Designing a nanobody against an SMI1/KNR4 family protein

The target is an SMI1/KNR4 family protein from Nannocystis: MCPSSYPRRLLLEPHDDPRLAALLPAFSIIDPDRRGDPDALEKAWGVPLPPSFRGLIERIDGGSLRGRGGVLELWSTRSNLALWREDYRAFKSTPGARVVFFASDGGGSEFFFDVDDWYGCGRYAVLLADRGSDVTERVAPSFYAALERIVSGPPRNYERDILRRPRPPDSERE

The starting binder is a nanobody, numbered sequentially: QVQLVETGGGLVQPGGSLRLSCTASGFTFSRSLMTWYRQAPGKQRELVAVINPSGDRTNYTDSVRGRFTISRDNTKNMVYLQMNSLKPEDTAVYYCNVDFSRSWGQGTQVTVSS

The predicted pose of the binder on its target:
Amino acid sequence: MCPSSYPRRLLLEPHDDPRLAALLPAFSIIDPDRRGDPDALEKAWGVPLPPSFRGLIERIDGGSLRGRGGVLELWSTRSNLALWREDYRAFKSTPGARVVFFASDGGGSEFFFDVDDWYGCGRYAVLLADRGSDVTERVAPSFYAALERIVSGPPRNYERDILRRPRPPDSERE
Amino acid sequence: QVQLVETGGGLVQPGGSLRLSCTASGFTFSRSLMTWYRQAPGKQRELVAVINPSGDRTNYTDSVRGRFTISRDNTKNMVYLQMNSLKPEDTAVYYCNVDFSRSWGQGTQVTVSS
């Protein structure tokens, strides 16, 4: 089951979303003068970047987001490209089953985009895979929604929230 | 702990058929994406087929499309690969995989030889 508590607007990733700029101060950035290279990532990944992800990469080159919902350690472009050569090439070689990894949780799990909606939470939904135990959690339907969940969400237990306790639709929560 | 056991490999003639099985345990199978990979001698492991958690969506690499069929039985925690019209270039060790993990089983050898 996908996290369905987010408003429909959070499922959209408009280009140049000002809400992304509001999240930048929450990132711990090692070198604030460096910028990522979204064109290099897009070329290596072979898929378009989500607009909100491209927007972030244009402003920072890696960083750590910590909040009530957990930790997201965004990889620098160079770190991502290095991993692309070694671990993730096979994942992107099958048309219509593409996943791309872009961050870690600091505890052995890695965030990825479900480019082709194989997990049923929408194209480019964000999931968290424990690369040692093969437990995959559905995090959010979009990159921006994933960042908001890290900052403002409940204490992290994505698998419990996804598997055991469906949330009512947003129209019923008002 | 994830455990994956591949079975069903063997020696077959060109044009023959085999059905591979993968028994999976240690995770919530019905929520996981399952894949088949193969690795021929001296080559990198390549993705062959993928199936979504519910089993209603599949995809294949071009060299096997129309000949191979991936399926799953979520009540038995099993994923299958039906291989028809086998060719010598299908000779490889076949592996199943869960959620694109780095955990691999022993695999099962398929040899297609006249």

All structures and binding outcomes here are computational predictions, and none has been measured.

Problem: Binder N59, in CDR2, rests on target W118 and hydrogen-bonds to the P95 backbone, while binder S101, in CDR3, bonds to target D134. How would N59D+S101K change engagement with the target?

Solution: It greatly strengthens predicted engagement, making this the running best. D59 keeps W118 and bonds to the target's G96 backbone. K101 bonds to target T136 and the D130 and V135 backbones. Lysine's long reach and charged tip plausibly suit these oxygens, though either edit could be responsible.

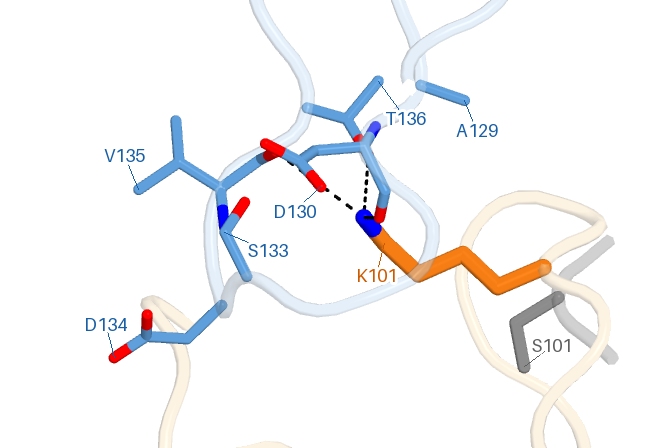
S101K near target D130, V135 and T136, with the old side chain gray, the new one orange and target residues blue. Each close-up shows one of several predicted models, with close polar atoms joined by dashes; the text counts only contacts that most of the models share.

Problem: Binder P53, in CDR2, grazes target W118 and R138, and binder F100, in CDR3, lies against target F91 and V99. Is P53D+F100L a weaker or stronger partner than the running best?

Solution: Much weaker, the model suggests, with no reliable placement on the target. Leucine may fill the hydrophobic patch poorly, or losing proline may loosen CDR2.

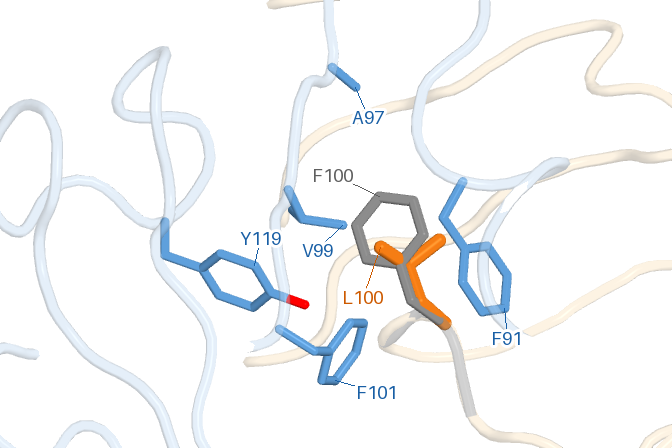
F100L overlaid on the earlier pose, near target F91, V99 and F101.

Problem: Binder F100 still meets target F91 and V99. Which bin fits F100Y: stronger binder, weaker binder, or no change?

Solution: A far weaker binder, by prediction. Y100 adds contact with target F101, but binder L47 and D59 lose their hold on the target's P95–G96 stretch. The added hydroxyl may be hard to accommodate in this design.

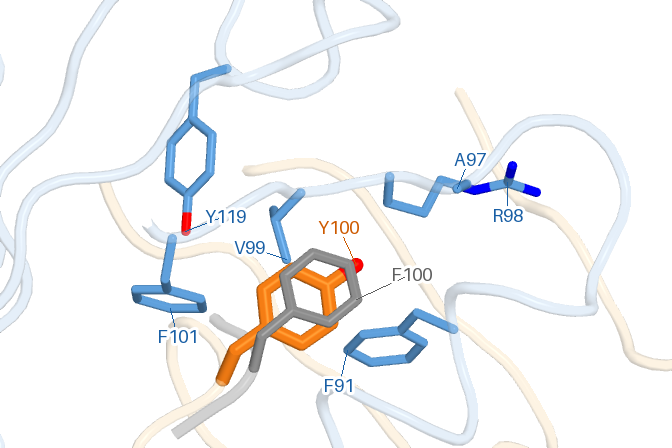
F100Y near target F91, V99 and F101.

Problem: Binder R31, in CDR1, makes a backbone hydrogen bond with target R138. Binder R57, in CDR2, lies on target W118 and bonds to the D116 and D117 backbones. How would R31K+R57E affect engagement?

Solution: It sharply weakens predicted engagement, leaving the pose uncertain. Glutamate cannot donate arginine's hydrogen bonds and would face two aspartates, making R57E the likelier cause.

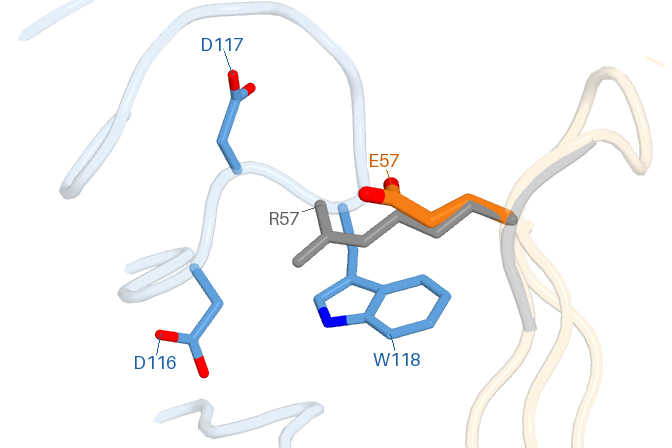
R57E overlaid on the earlier pose, near target D116, D117 and W118.

Problem: Binder G26, in CDR1, brushes target D134, and binder D99, in CDR3, hydrogen-bonds to target Y119 and T136. Is G26Y+D99S a weaker or stronger partner?

Solution: Much weaker, it appears from the model. S99 keeps only T136, Y26 skims target E172, and the binder shifts, losing bonds to target R138 and D130. Serine is probably too short to bridge both hydroxyls, although Y26 may contribute.

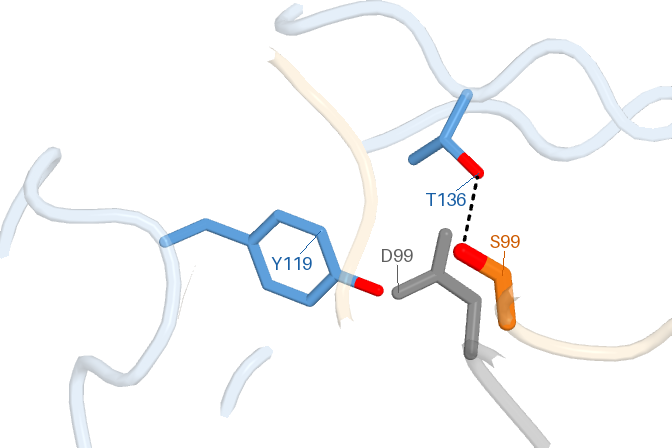
D99S near target Y119 and T136.

Problem: Binder N52 and R57, both in CDR2, touch target W118, and R57 also bonds to the neighboring backbone. Does N52S+R57H belong under stronger, weaker or unchanged?

Solution: Far weaker in the prediction, with no dependable pose. Both replacements are shorter, and may leave W118 poorly covered and the backbone out of reach.

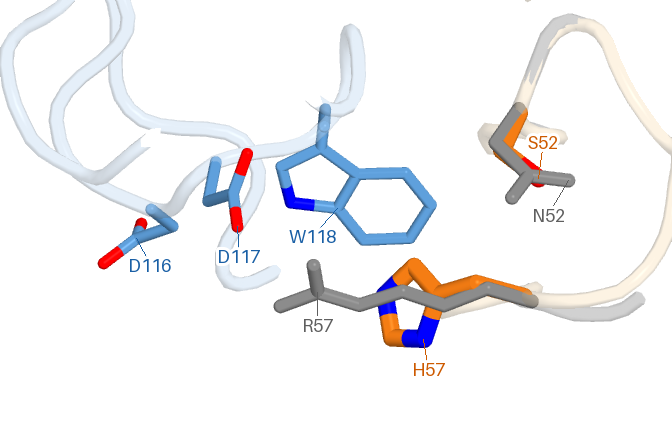
N52S and R57H overlaid on the earlier pose, near target D116, D117 and W118.

Problem: Binder I51, in CDR2, hardly meets target W118. Binder R102, in CDR3, forms salt bridges with target D87 and E110 and a hydrogen bond with Y88. What would I51W+R102V do to engagement?

Solution: It greatly weakens modelled engagement, and no convincing complex emerges. Valine can make none of those polar contacts, and the bulky tryptophan might also distort CDR2.

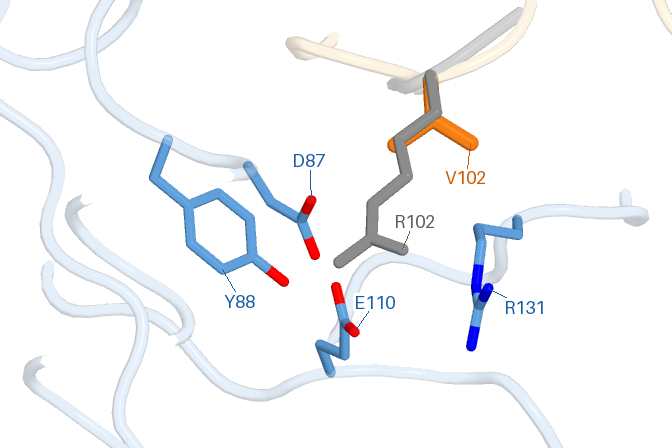
R102V overlaid on the earlier pose, near target D87, Y88 and E110.

Problem: Binder F27, in CDR1, leans against D134 in a target loop. Does F27N make a weaker or stronger partner?

Solution: Stronger, as predicted, and it becomes the running best. N27 makes a backbone hydrogen bond with target D134, and binder T28 now bonds to that residue too. Removing the ring may let CDR1 settle closer, outweighing a few contacts lost elsewhere.

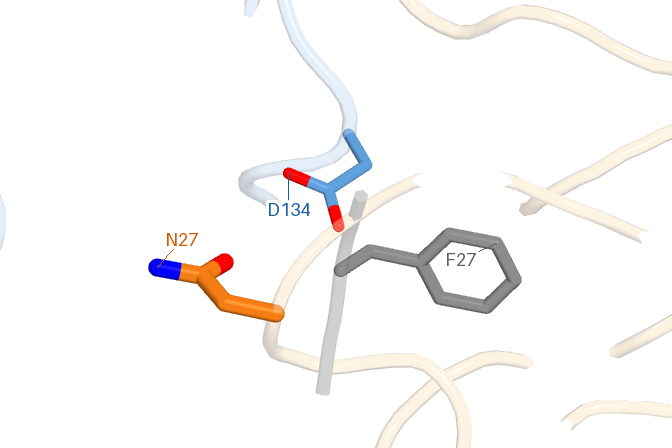
F27N beside target D134.

Problem: With N27 in place, binder F100 touches target F91, V99 and F101. Which bin fits F100Y now: stronger, weaker or no change?

Solution: A weaker binder, by prediction. Y100 bonds to the target's A97 backbone but loses F101. The new bond may not repay the cost of burying a hydroxyl.

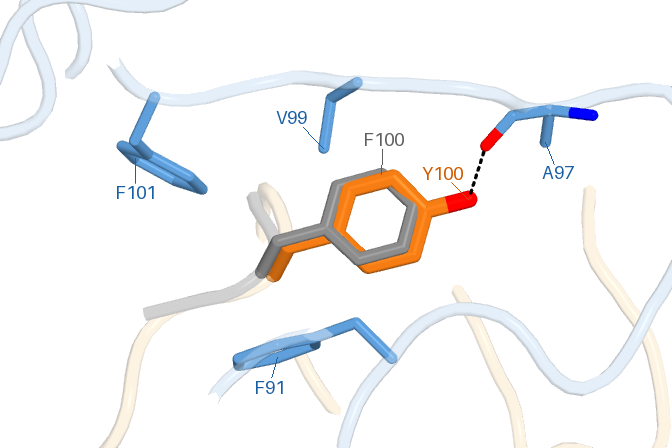
F100Y near target F91, A97, V99 and F101.

Problem: Binder S54, in CDR2, has no lasting contact with the target. How would S54G change engagement?

Solution: It leaves predicted engagement about the same and is not kept. Glycine also stays clear of the target, so there is probably little to gain or lose.

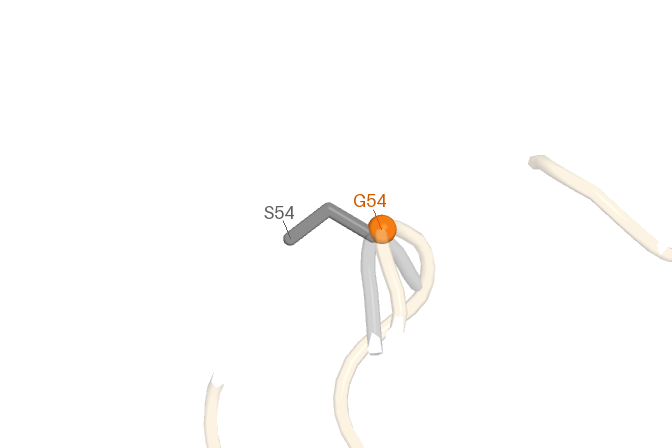
S54G, with no target residue close enough to draw.

Problem: Binder N97, at the base of CDR3, makes no regular target contact. Is N97D a weaker or stronger partner?

Solution: Stronger, the model suggests, giving a new running best. D97 itself stays off the target, but binder K101 gains contact with target D130 and a backbone bond with R131. The effect may be indirect, through the shape of CDR3.

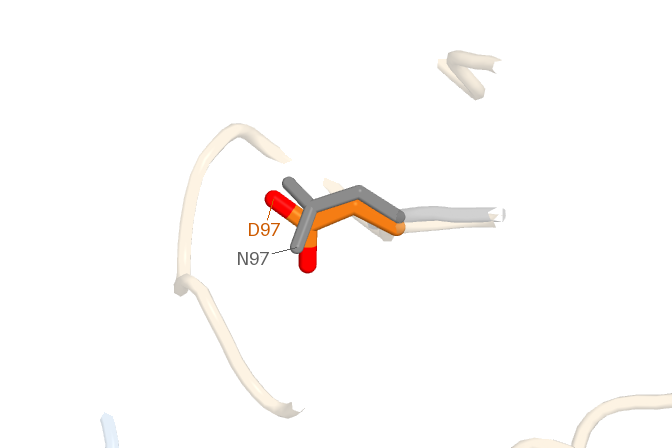
N97D, with no target residue in drawing range.

Problem: Binder N27 has its backbone bond with target D134, and binder F100 sits against target F91, V99 and F101. Is N27W+F100Y best sorted as stronger, weaker or unchanged?

Solution: Essentially no predicted change, so the running best stands. W27 rests on target S133 and D134, and Y100 bonds to the A97 backbone, while binder Q1, V2 and T28 lose contacts. Gains and losses may cancel.

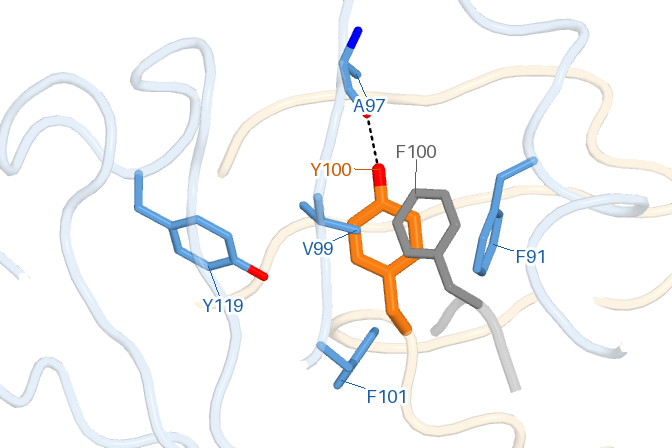
F100Y near target F91, A97, V99 and F101.

Problem: Binder D99 bridges target Y119 and T136. How would D99W alter engagement?

Solution: It severely weakens predicted engagement, and the binder finds no clear position. Tryptophan probably crowds this site and cannot replace the carboxylate as an acceptor for both hydroxyls.

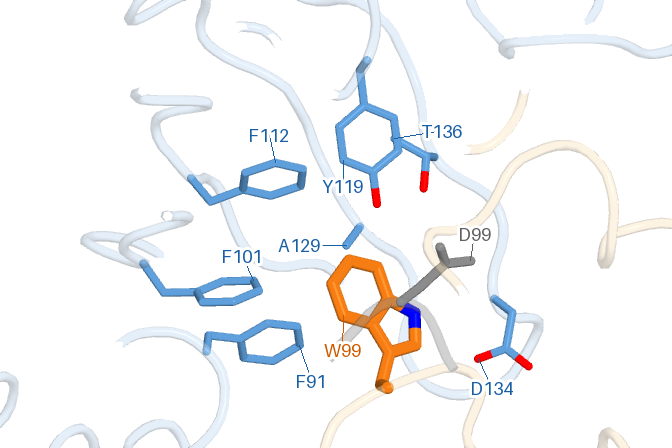
D99W near target Y119, T136 and their neighbors.

Problem: Binder F100 contacts target F91, V99 and F101, while binder S103, in CDR3, only grazes target R131. Is F100Y+S103L a weaker or stronger partner?

Solution: Stronger, by prediction, and both edits enter the running best. Y100 keeps all three contacts and bonds to the target's A97 backbone. L103 lies against target R131, with which binder R102 gains a backbone bond. Since F100Y alone hurt earlier designs, leucine against arginine's hydrocarbon stem is a plausible source, but S103L is not tested alone.

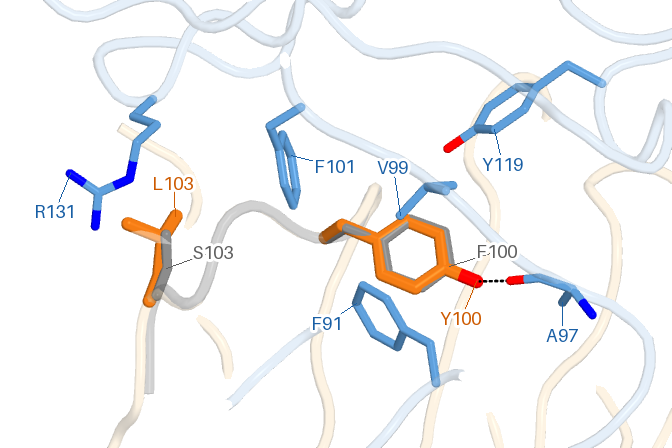
F100Y and S103L near target F91, A97 and R131, with the old binder overlaid on the new pose.

Problem: Binder G26 skims target D134, and binder R57 holds the target's D116–W118 loop. Where does G26D+R57N fall: stronger, weaker or no change?

Solution: Much weaker in the model, with no trustworthy pose. Asparagine lacks arginine's reach and charge, and D26 may repel target D134. Either could explain the loss.

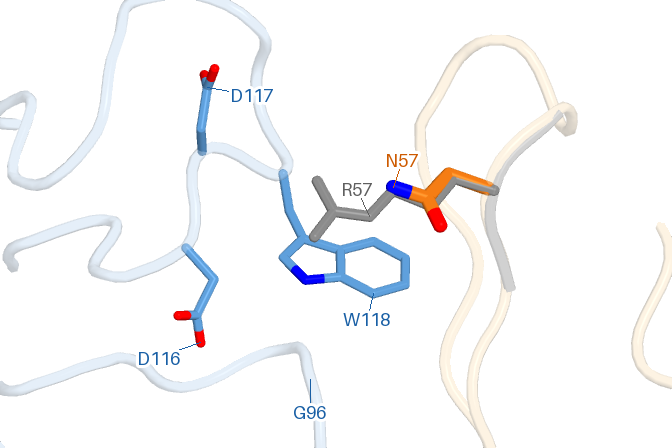
R57N overlaid on the earlier pose, near target D116, D117 and W118.

Problem: Binder V50, in CDR2, nestles against target A97 and W118. How would V50L change engagement?

Solution: Predicted engagement hardly moves, and the edit is not kept. L50 touches the same residues, though binder Y100 loses its bond to A97. The site seems to tolerate either aliphatic side chain.

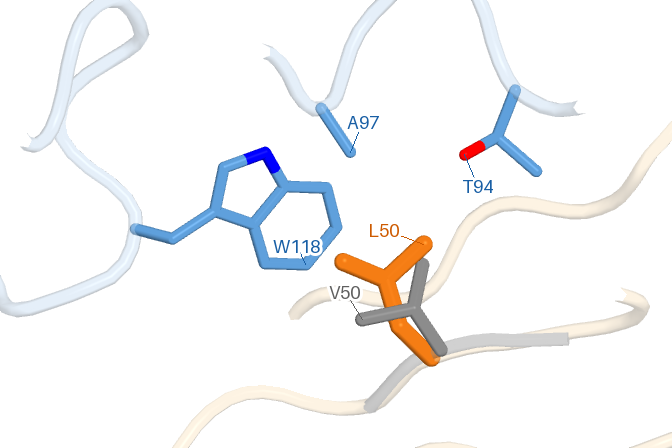
V50L near target T94, A97 and W118.

Problem: Binder R102 now touches target W84, forms a salt bridge with E110 and makes a backbone bond with R131. Is R102W a weaker or stronger partner?

Solution: Far weaker, the prediction says, and its placement is uncertain. This lone edit suggests that hydrophobic bulk cannot replace a flexible positive side chain near the target's acidic residues, which also fits the result with valine.

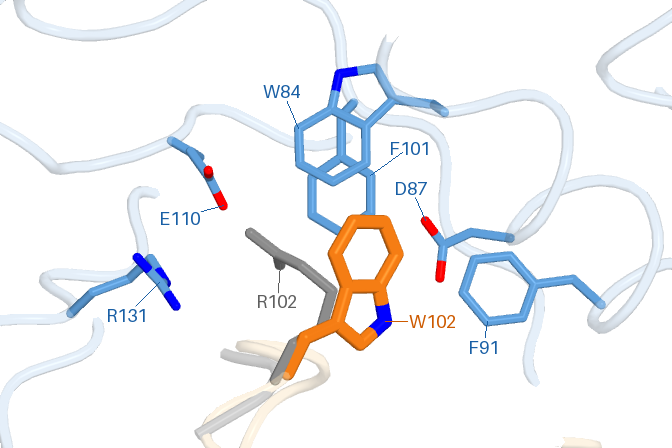
R102W overlaid on the earlier pose, near target W84, D87, E110 and R131.

Problem: Binder D59 touches target W118, and binder Y100 covers target F91, V99 and F101 while bonding to A97. Which bin fits D59E+Y100R: stronger, weaker or no change?

Solution: A far weaker predicted binder. R100 keeps tyrosine's contacts and E59 adds target T94 and A97, but binder R102 trades target E110 for D87 and loses its R131 bond. Burying a charge among hydrophobic residues may be costly, though the two edits cannot be separated.

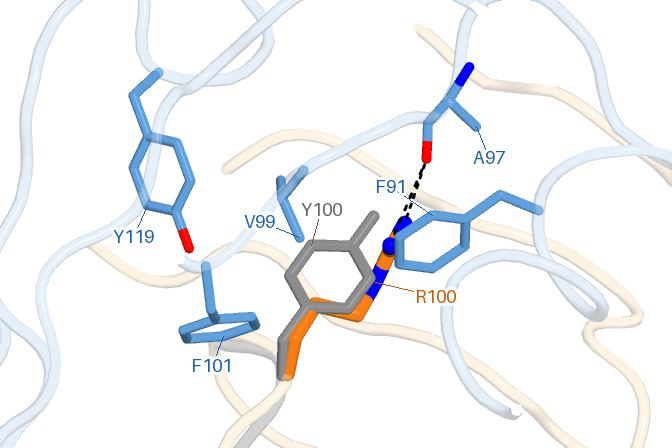
Y100R near target F91, A97, V99 and F101.

The best design overall carries F27N+N59D+N97D+F100Y+S101K+S103L. It has a confidently modelled interface and is predicted to bind far better than the start. Its sequence is: QVQLVETGGGLVQPGGSLRLSCTASGNTFSRSLMTWYRQAPGKQRELVAVINPSGDRTDYTDSVRGRFTISRDNTKNMVYLQMNSLKPEDTAVYYCDVDYKRLWGQGTQVTVSS

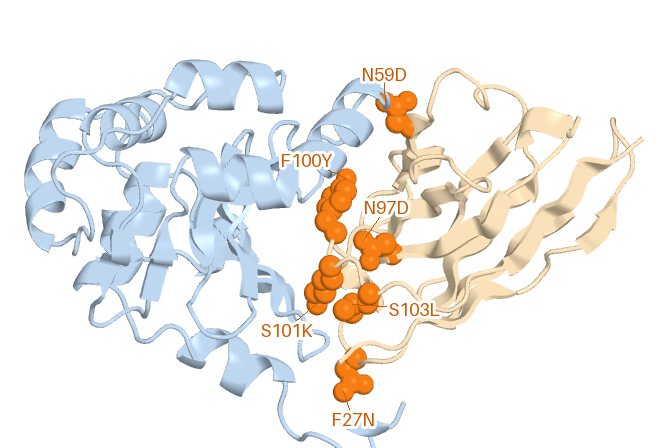
The final complex, with the target pale blue, the binder pale orange and the changed side chains as orange spheres.

The predictions favor a binder whose CDR3 carries much of the interface. They favor aspartate at binder 99 to bridge target Y119 and T136, lysine at 101 to reach the backbone of target D130–V135, and arginine at 102 near target E110 and D87. Binder 100 appears to need an aromatic ring against target F91, V99 and F101, with tyrosine's value depending on the other edits. Leucine at 103 and aspartate at 97 accompany closer contact around target R131.

Elsewhere, the models favor covering target W118 with binder L33, N52, D59 and valine or leucine at 50. They also favor keeping binder R57, although its replacements all come paired with other edits. A small polar residue at binder 27 seems to help CDR1 bond to target D134. The predictions argue against bulk at binder 99, hydrophobic replacements at 102 and, less certainly, a charge at 100 or a shorter or acidic side chain at 57.